Editing a minibinder against a Parcubacteria acylphosphatase

The target was acylphosphatase from the Parcubacteria group, possibly a single domain of the protein.

Target sequence: MERMFFRVIGLVQGVFFRESARTVAKSLGITGFVRNDADGSVVITAEGNGEALQKLEEWCKKGTEWSRVDRVESRKDTATGEFTGFEIR

Starting binder sequence: MILELVDELLRAVDKYLRRSDQFRGPFEFVRRVVRQKGDAIRRDPSPENKKDLREFLSDAEDFLIQILPRAREEMQDIIREIRRLVRRLQRA

This is the structural model for those sequences.
């Protein structure tokens, strides 16, 4: 089990990025959460297998049909196993 | 009471969609997701399914806040009605 943090930069708030990310994460067996950050970005903490996390990252680079994703920053973190589902915060 | 508010919200979103093409994709998405999650609550009124709806409604409220000043003036009352229903559902 691996853990990733993603920061999604662009026109990404108010465009259902969080719900769409939750749908994708759940389909991949990923746990964690997504939230809006005060700087206008969307941030994700995600735990799952490496292939699933890579697929979520690739989806984040596309976003929703109403978003414009300029950049996705990612960081590997230590997995904790603390999440039972995937939440919007 | 939650399912009554879901039905009211769906009716308000339908009222918007009958009167304006502005933001149609996003409002159709709201309708689809609210219907889906409302149906899940109808089958299983668990805390998890209710939380699932409330979490989506946070995303929907963010959208509604951002589009309100950009919407035509005559549509703003409907958008405010939708926001009020979203907030009531979040507290339900």

All structures and effects on binding described here were computed rather than measured.

Round 1. With V to L at position 33 in place, the binder was predicted to outperform the starting design. This position, on the binder's helix 2, only grazed target E19 with either side chain. Leucine reaches farther than valine and sits more comfortably in a helix, which may have helped, but the contacts did not explain the gain. L33 was carried forward in the running best.

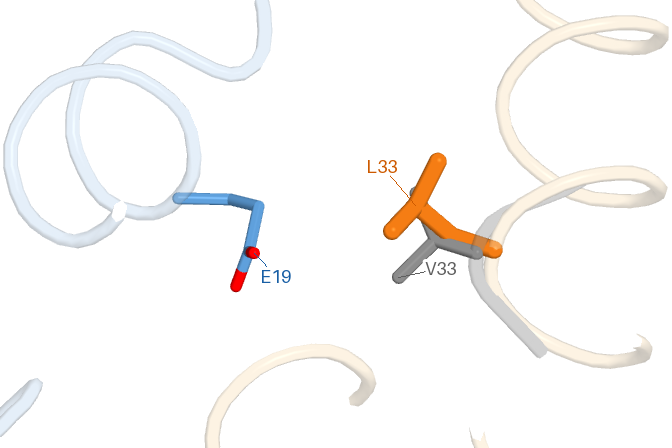
V to L at position 33 near target E19, with the old side chain in gray, the new one in orange and target residues in blue. Here and below, any dashes link polar atoms that lie close in one sampled model; some don't hold up in repeat predictions, and the text doesn't count them.

Round 2. The edits K to Y at position 37, D to M at position 59 and F to Q at position 63 together strongly disfavored complex formation in the prediction. On helix 2, binder K37 had formed a salt bridge with target E19. On helix 3, D59 had paired with target R18 and hydrogen-bonded to the backbone of R18 and E19, while both D59 and F63 lay against target F16. The variant could not be placed reliably on the target, so its contacts were unknown. Charged and aromatic contacts had been put at risk together, and no single edit could be blamed. The set was dropped.

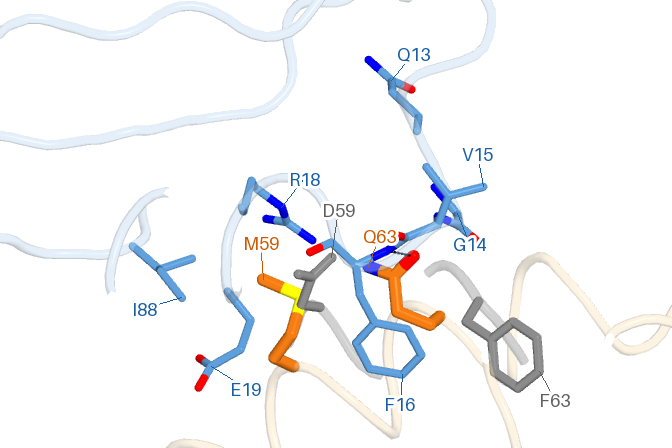
D to M at position 59 and F to Q at position 63, with target residues including F16, R18 and E19.

Round 3. When F to I was made at position 29, predicted recognition of the target deteriorated sharply. Binder F29, on helix 2, had touched both target F16 and W66, whereas I29 reached only W66. Binder P26 picked up contact with F16 and K51 with target E87, but binder E55 lost its hydrogen bond to the backbone of target I88. A shorter, branched side chain probably could not span the two aromatic residues as the flat ring had. F29 stayed.

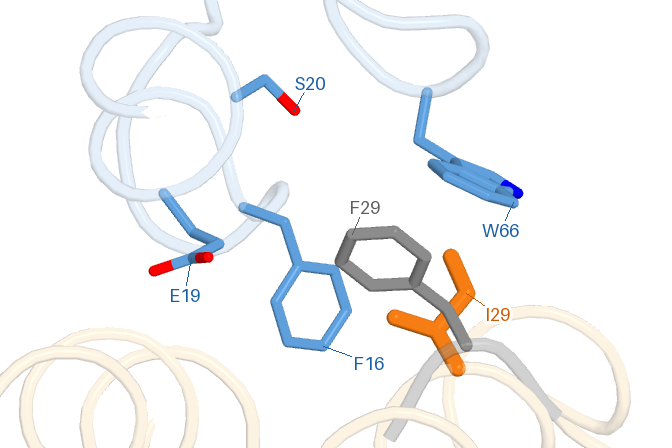
F to I at position 29, with target F16, E19, S20 and W66.

Round 4. Given E to H at position 55, modelled binding dropped steeply. From helix 3, binder E55 had formed a salt bridge with target R22, hydrogen-bonded to the backbone of I88 and rested against E87 and I88. H55 touched all of these residues but made neither polar interaction, and binder D52 now lay close to the like charge of target E19. Histidine is mostly neutral, so the loss of an acidic partner for R22 was a plausible cause. The edit was discarded.

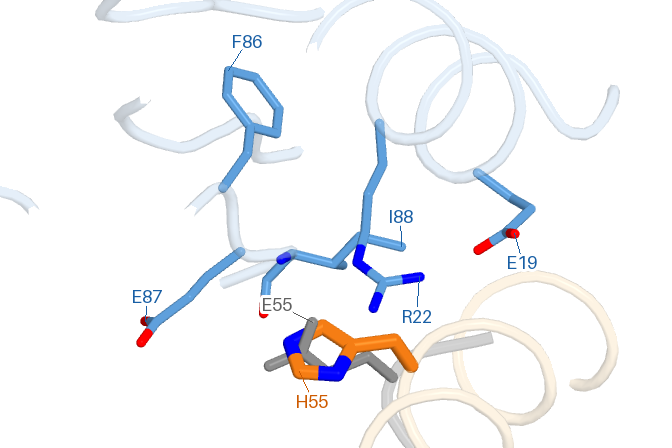
E to H at position 55, with target residues including R22, E87 and I88.

Round 5. Once D to Q at position 59 was introduced, the design became a much weaker binder in the prediction. Q59 still contacted target F16 and R18 and hydrogen-bonded to the backbone of E19, but it lacked the aspartate's salt bridge and backbone hydrogen bond with R18. Farther along the interface, the backbone of binder D52 lost its hydrogen bond to target R22, and binder E55 drew away from target E87. The longer, neutral side chain seemed to give up the hold on R18 while also unsettling its neighbors. The running best was unchanged.

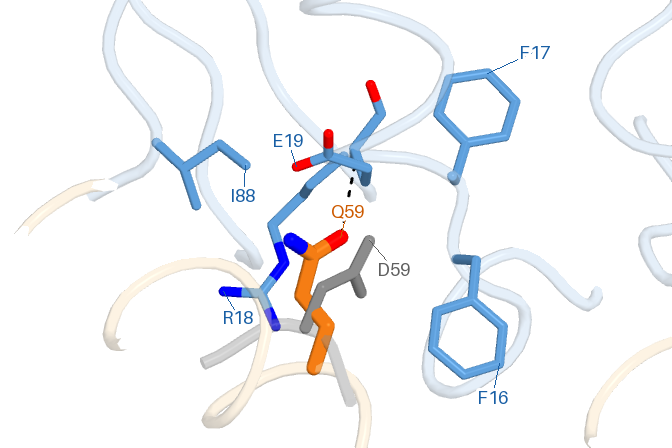
D to Q at position 59, with target residues including F16, R18 and E19.

Round 6. With G to A at position 25, V to W at position 30 and D to E at position 52 in place, the binder was predicted to underperform the running best by a wide margin. On helix 2, position 25 still only brushed target W66, and W30 met target F16 as the valine had. On helix 3, E52 kept the hydrogen bond from its own backbone to target R22, but its salt bridge moved from R22 to K26. Crowding by tryptophan or the altered charge pairing could have been responsible, though the edits were not tested separately. None was kept.

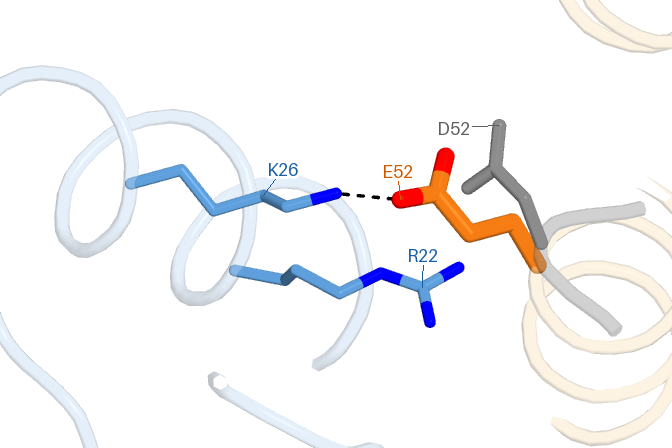
D to E at position 52, with target R22 and K26.

Round 7. E to D at position 55 left predicted complex formation essentially unaffected. D55 retained the salt bridge with target R22 and the contact with I88. It gave up the hydrogen bond to the I88 backbone but also withdrew from the like-charged target E87. Set beside the histidine result, this suggested that negative charge facing R22 mattered more than side-chain length. The running best kept E55.

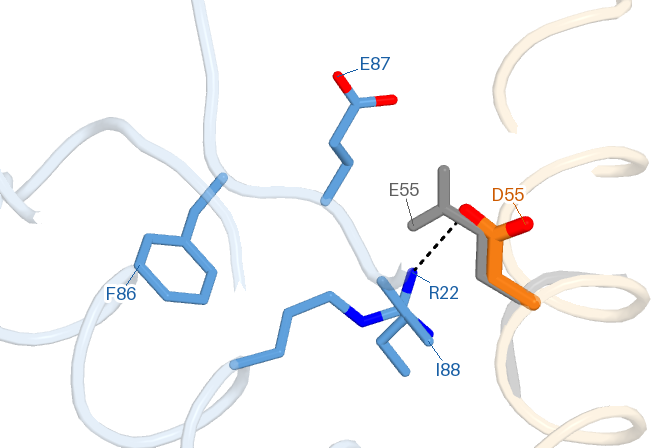
E to D at position 55, with target residues including R22, E87 and I88.

Round 8. When K to L was made at position 37, predicted recognition continued about as before. Binder K37 had paired with target E19 while sitting near the positive charge of target R22, and L37 made no lasting contact with the target. Elsewhere, binder L33 settled against E19 and D52 gained a salt bridge with target K26. Losing an attraction and a repulsion together may have roughly cancelled out, so the lysine appeared dispensable. The edit brought no advantage and was not adopted.

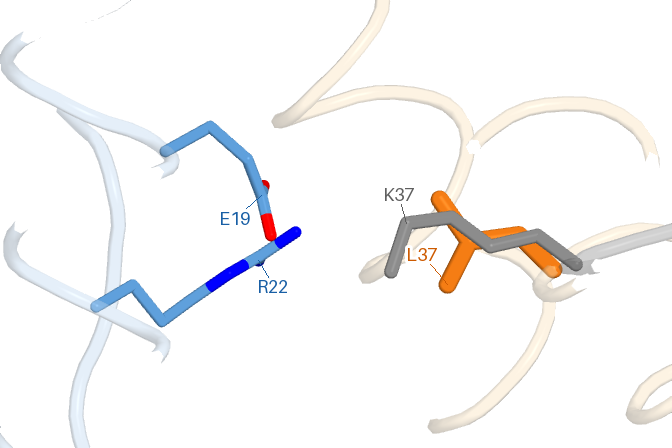
K to L at position 37, with target E19 and R22.

Round 9. Given F to M at position 56, computed binding dropped. Binder F56, on helix 3, had rested against target F16 and E19, and M56 reached only E19. New contacts appeared between binder A60 and F16, L33 and E19, and D52 and target K26, but these evidently did not compensate. In this setting, a flexible chain may have filled the space beside F16 less well than the ring. The edit was set aside.

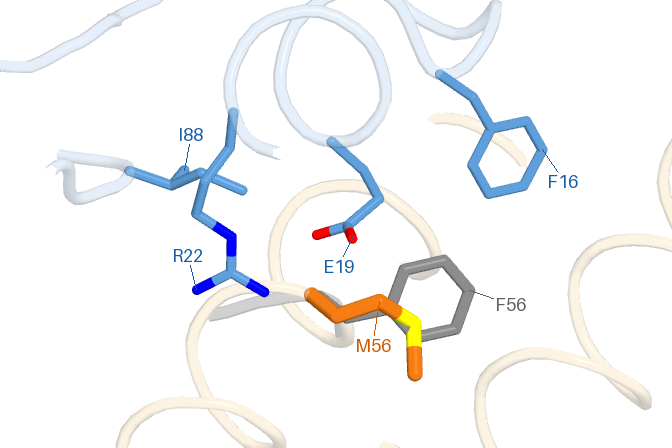
F to M at position 56, with target F16, E19, R22 and I88.

Round 10. Once L to F at position 33 was introduced, the design became a weaker binder in the model. F33 made fuller contact with target E19, while binder K37 lost both its salt bridge with E19 and its proximity to target R22. Binder D52 gained a pairing with target K26, and A60 met target F16. Since round 8 had shown the K37 bridge to be expendable, the likelier inference was that a bulky ring fitted poorly beside the charged E19. L33 remained.

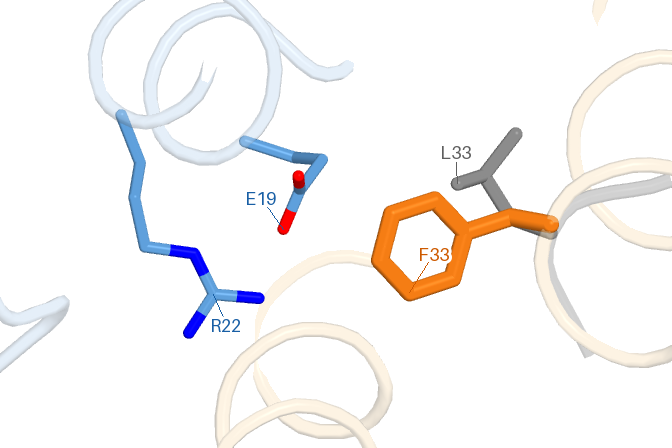
L to F at position 33, with target E19 and R22.

Round 11. With F to Y at position 56 in place, the binder roughly matched the running best in predicted binding. Y56 preserved the contacts with target F16 and E19, and its hydroxyl added no hydrogen bond to the target. The shared ring probably did the same job in both designs. The edit was not carried forward.

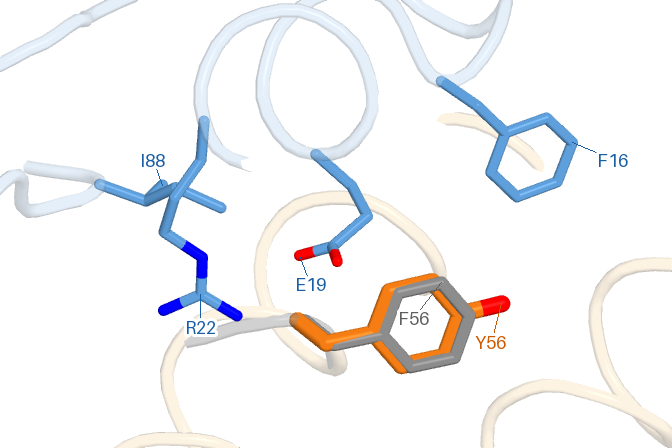
F to Y at position 56, with target F16, E19, R22 and I88.

Round 12. F to W at position 29 disfavored complex formation in the model. W29 kept the contacts with target F16 and W66 and extended to E19, which binder L33 also now touched more fully. The added contacts did not account for the decline, although the larger ring may have been an awkward fit. With both isoleucine and tryptophan faring worse, phenylalanine looked the best size and shape of those tried here, and it was retained.

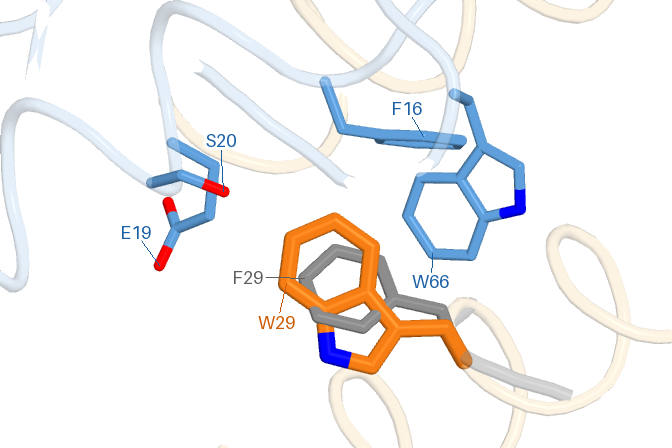
F to W at position 29, with target F16, E19, S20 and W66.

Round 13. When F to I was made at position 56, predicted recognition deteriorated severely. The phenylalanine had lain against target F16 and E19, but the variant gave no trustworthy arrangement of the complex from which to read new contacts. Isoleucine branches close to the backbone and may have sat badly in this part of helix 3, though that remained conjecture. The edit was rejected.

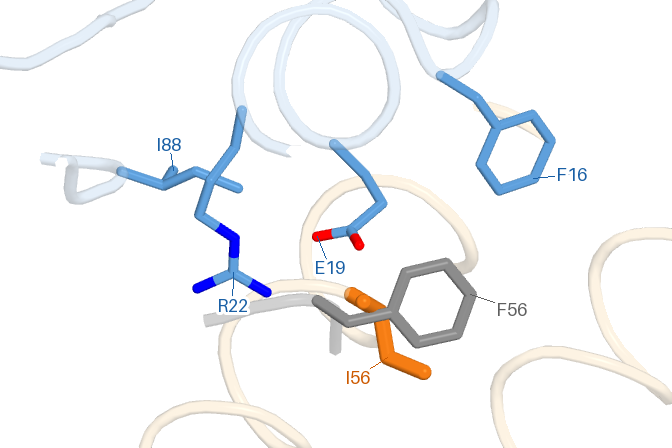
F to I at position 56, with target F16, E19, R22 and I88.

Round 14. Given P to Q at position 26, predicted binding rose. Binder P26, on helix 2, had contacted only target W66. Q26 kept that contact, added a hydrogen bond to W66 and also reached target F16. Glutamine seemed to suit this aromatic patch because its carbon chain can lie along a ring while its amide offers a polar partner. Q26 joined L33 in the running best.

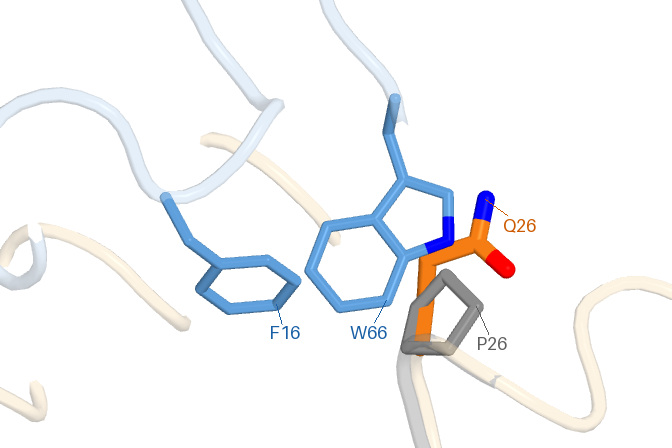
P to Q at position 26, with target F16 and W66.

Round 15. Once F to S at position 56, D to P at position 59 and A to V at position 60 were introduced, the design became a tighter binder in the prediction. On helix 3, S56 exchanged the ring's contacts with target F16 and E19 for hydrogen bonds to E19 and R22. P59 gave up the aspartate's polar bonds and its contact with F16, and nestled against target R18, E19 and I88. V60, like the alanine, only skimmed F16. Binder F29 and L33 closed in on E19 and D52 paired with target K26, while K37 lost its bridge to E19. The small polar serine and compact proline may have offered a different way to fit this surface, but no edit could be credited alone. All three were carried forward.

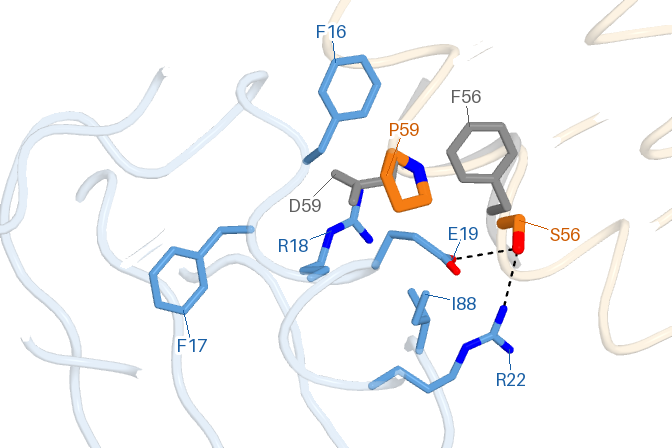
D to P at position 59 and F to S at position 56, with target residues including R18, E19, R22 and I88.

Round 16. With K to L at position 37, S to L at position 56 and P to D at position 59 in place, the binder was predicted to underperform the running best. L37 removed the like-charge approach to target R22 and made only glancing contact there. L56 touched target E19 but could not replace the serine's hydrogen bonds to E19 and R22. D59 regained its salt bridge with target R18 and its backbone hydrogen bonds, but lacked the proline's contact with target I88, and binder F29 lost touch with E19. Leucine at 37 had been neutral earlier, which pointed tentatively to positions 56 and 59 without separating them. The edits were dropped.

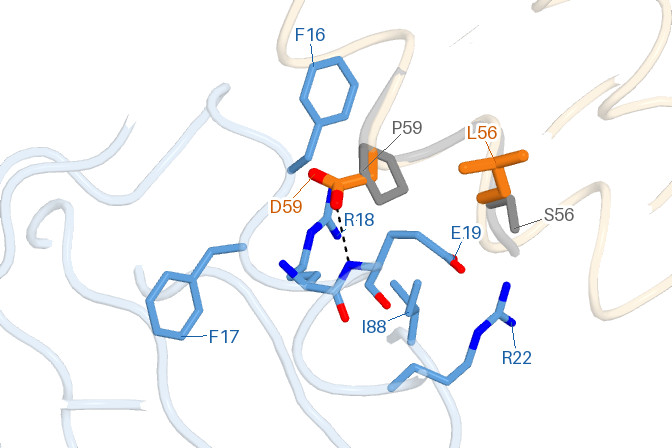
P to D at position 59 and S to L at position 56, with target residues including R18, E19, R22 and I88.

Round 17. The edits K to W at position 51, E to F at position 55 and F to Y at position 63, all on helix 3, strongly disfavored the predicted complex. Binder K51 had formed a salt bridge with target E87, E55 had engaged target R22 and I88, and F63 had leaned on target F16. No dependable binding geometry emerged for the variant. Replacing charged residues with large rings removed the means to form those salt bridges, and the outcome agreed with round 4, but the individual effects were unresolved. None of the edits was adopted.

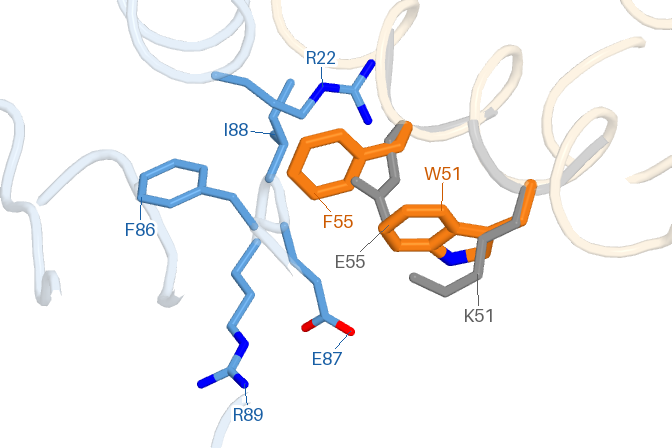
E to F at position 55 and K to W at position 51, laid onto the earlier design's pose, with target residues including R22, E87 and I88.

The best design overall came from round 15 and differed from the start by Q26, L33, S56, P59 and V60. It was predicted to bind far better than the starting design, with a confidently modelled interface.

Final binder sequence: MILELVDELLRAVDKYLRRSDQFRGQFEFVRRLVRQKGDAIRRDPSPENKKDLRESLSPVEDFLIQILPRAREEMQDIIREIRRLVRRLQRA

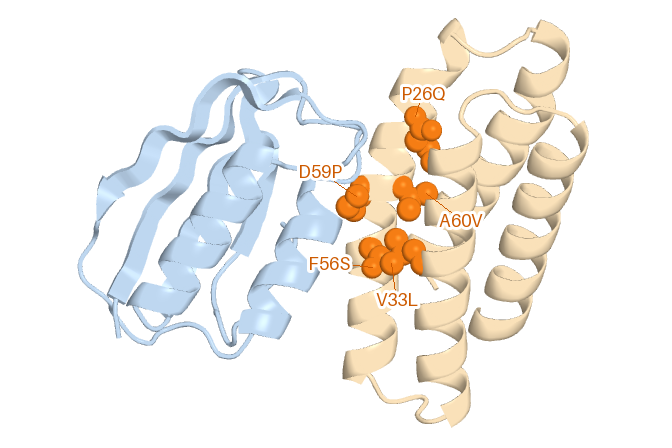
The final complex, with the target in pale blue, the binder in pale orange and the side chains that differ from the start as orange spheres.

The predictions favored a binder that covered the target's aromatic F16 and W66 with well-fitted side chains. Phenylalanine at binder position 29 and glutamine at 26 served both residues, with V30 and F63 also against F16. Beside target E19, leucine at 33 was preferred to valine or phenylalanine.

Around the target's charged residues, the predictions favored polar partners. Position 55 did best with an acid, either E or D, facing target R22. In the final model, binder D52 paired with target R22 and K26, K51 with target E87, and D62 with target R18, while binder S58, D62 and Q66 hydrogen-bonded to target R18, N36 and the Q13 backbone, respectively. These supporting contacts were not tested individually. Positions 56 and 59 supported two arrangements: F or Y at 56 with D59, or the better-performing S56 and P59 accompanied by V60.

The substitutions to avoid, by these predictions, were I or W at 29, F at 33, H at 55 and, in the earlier arrangement, M or I at 56 and Q at 59. Every set of edits that introduced a large aromatic residue also fared badly, and extra contact alone was no guarantee of better predicted binding.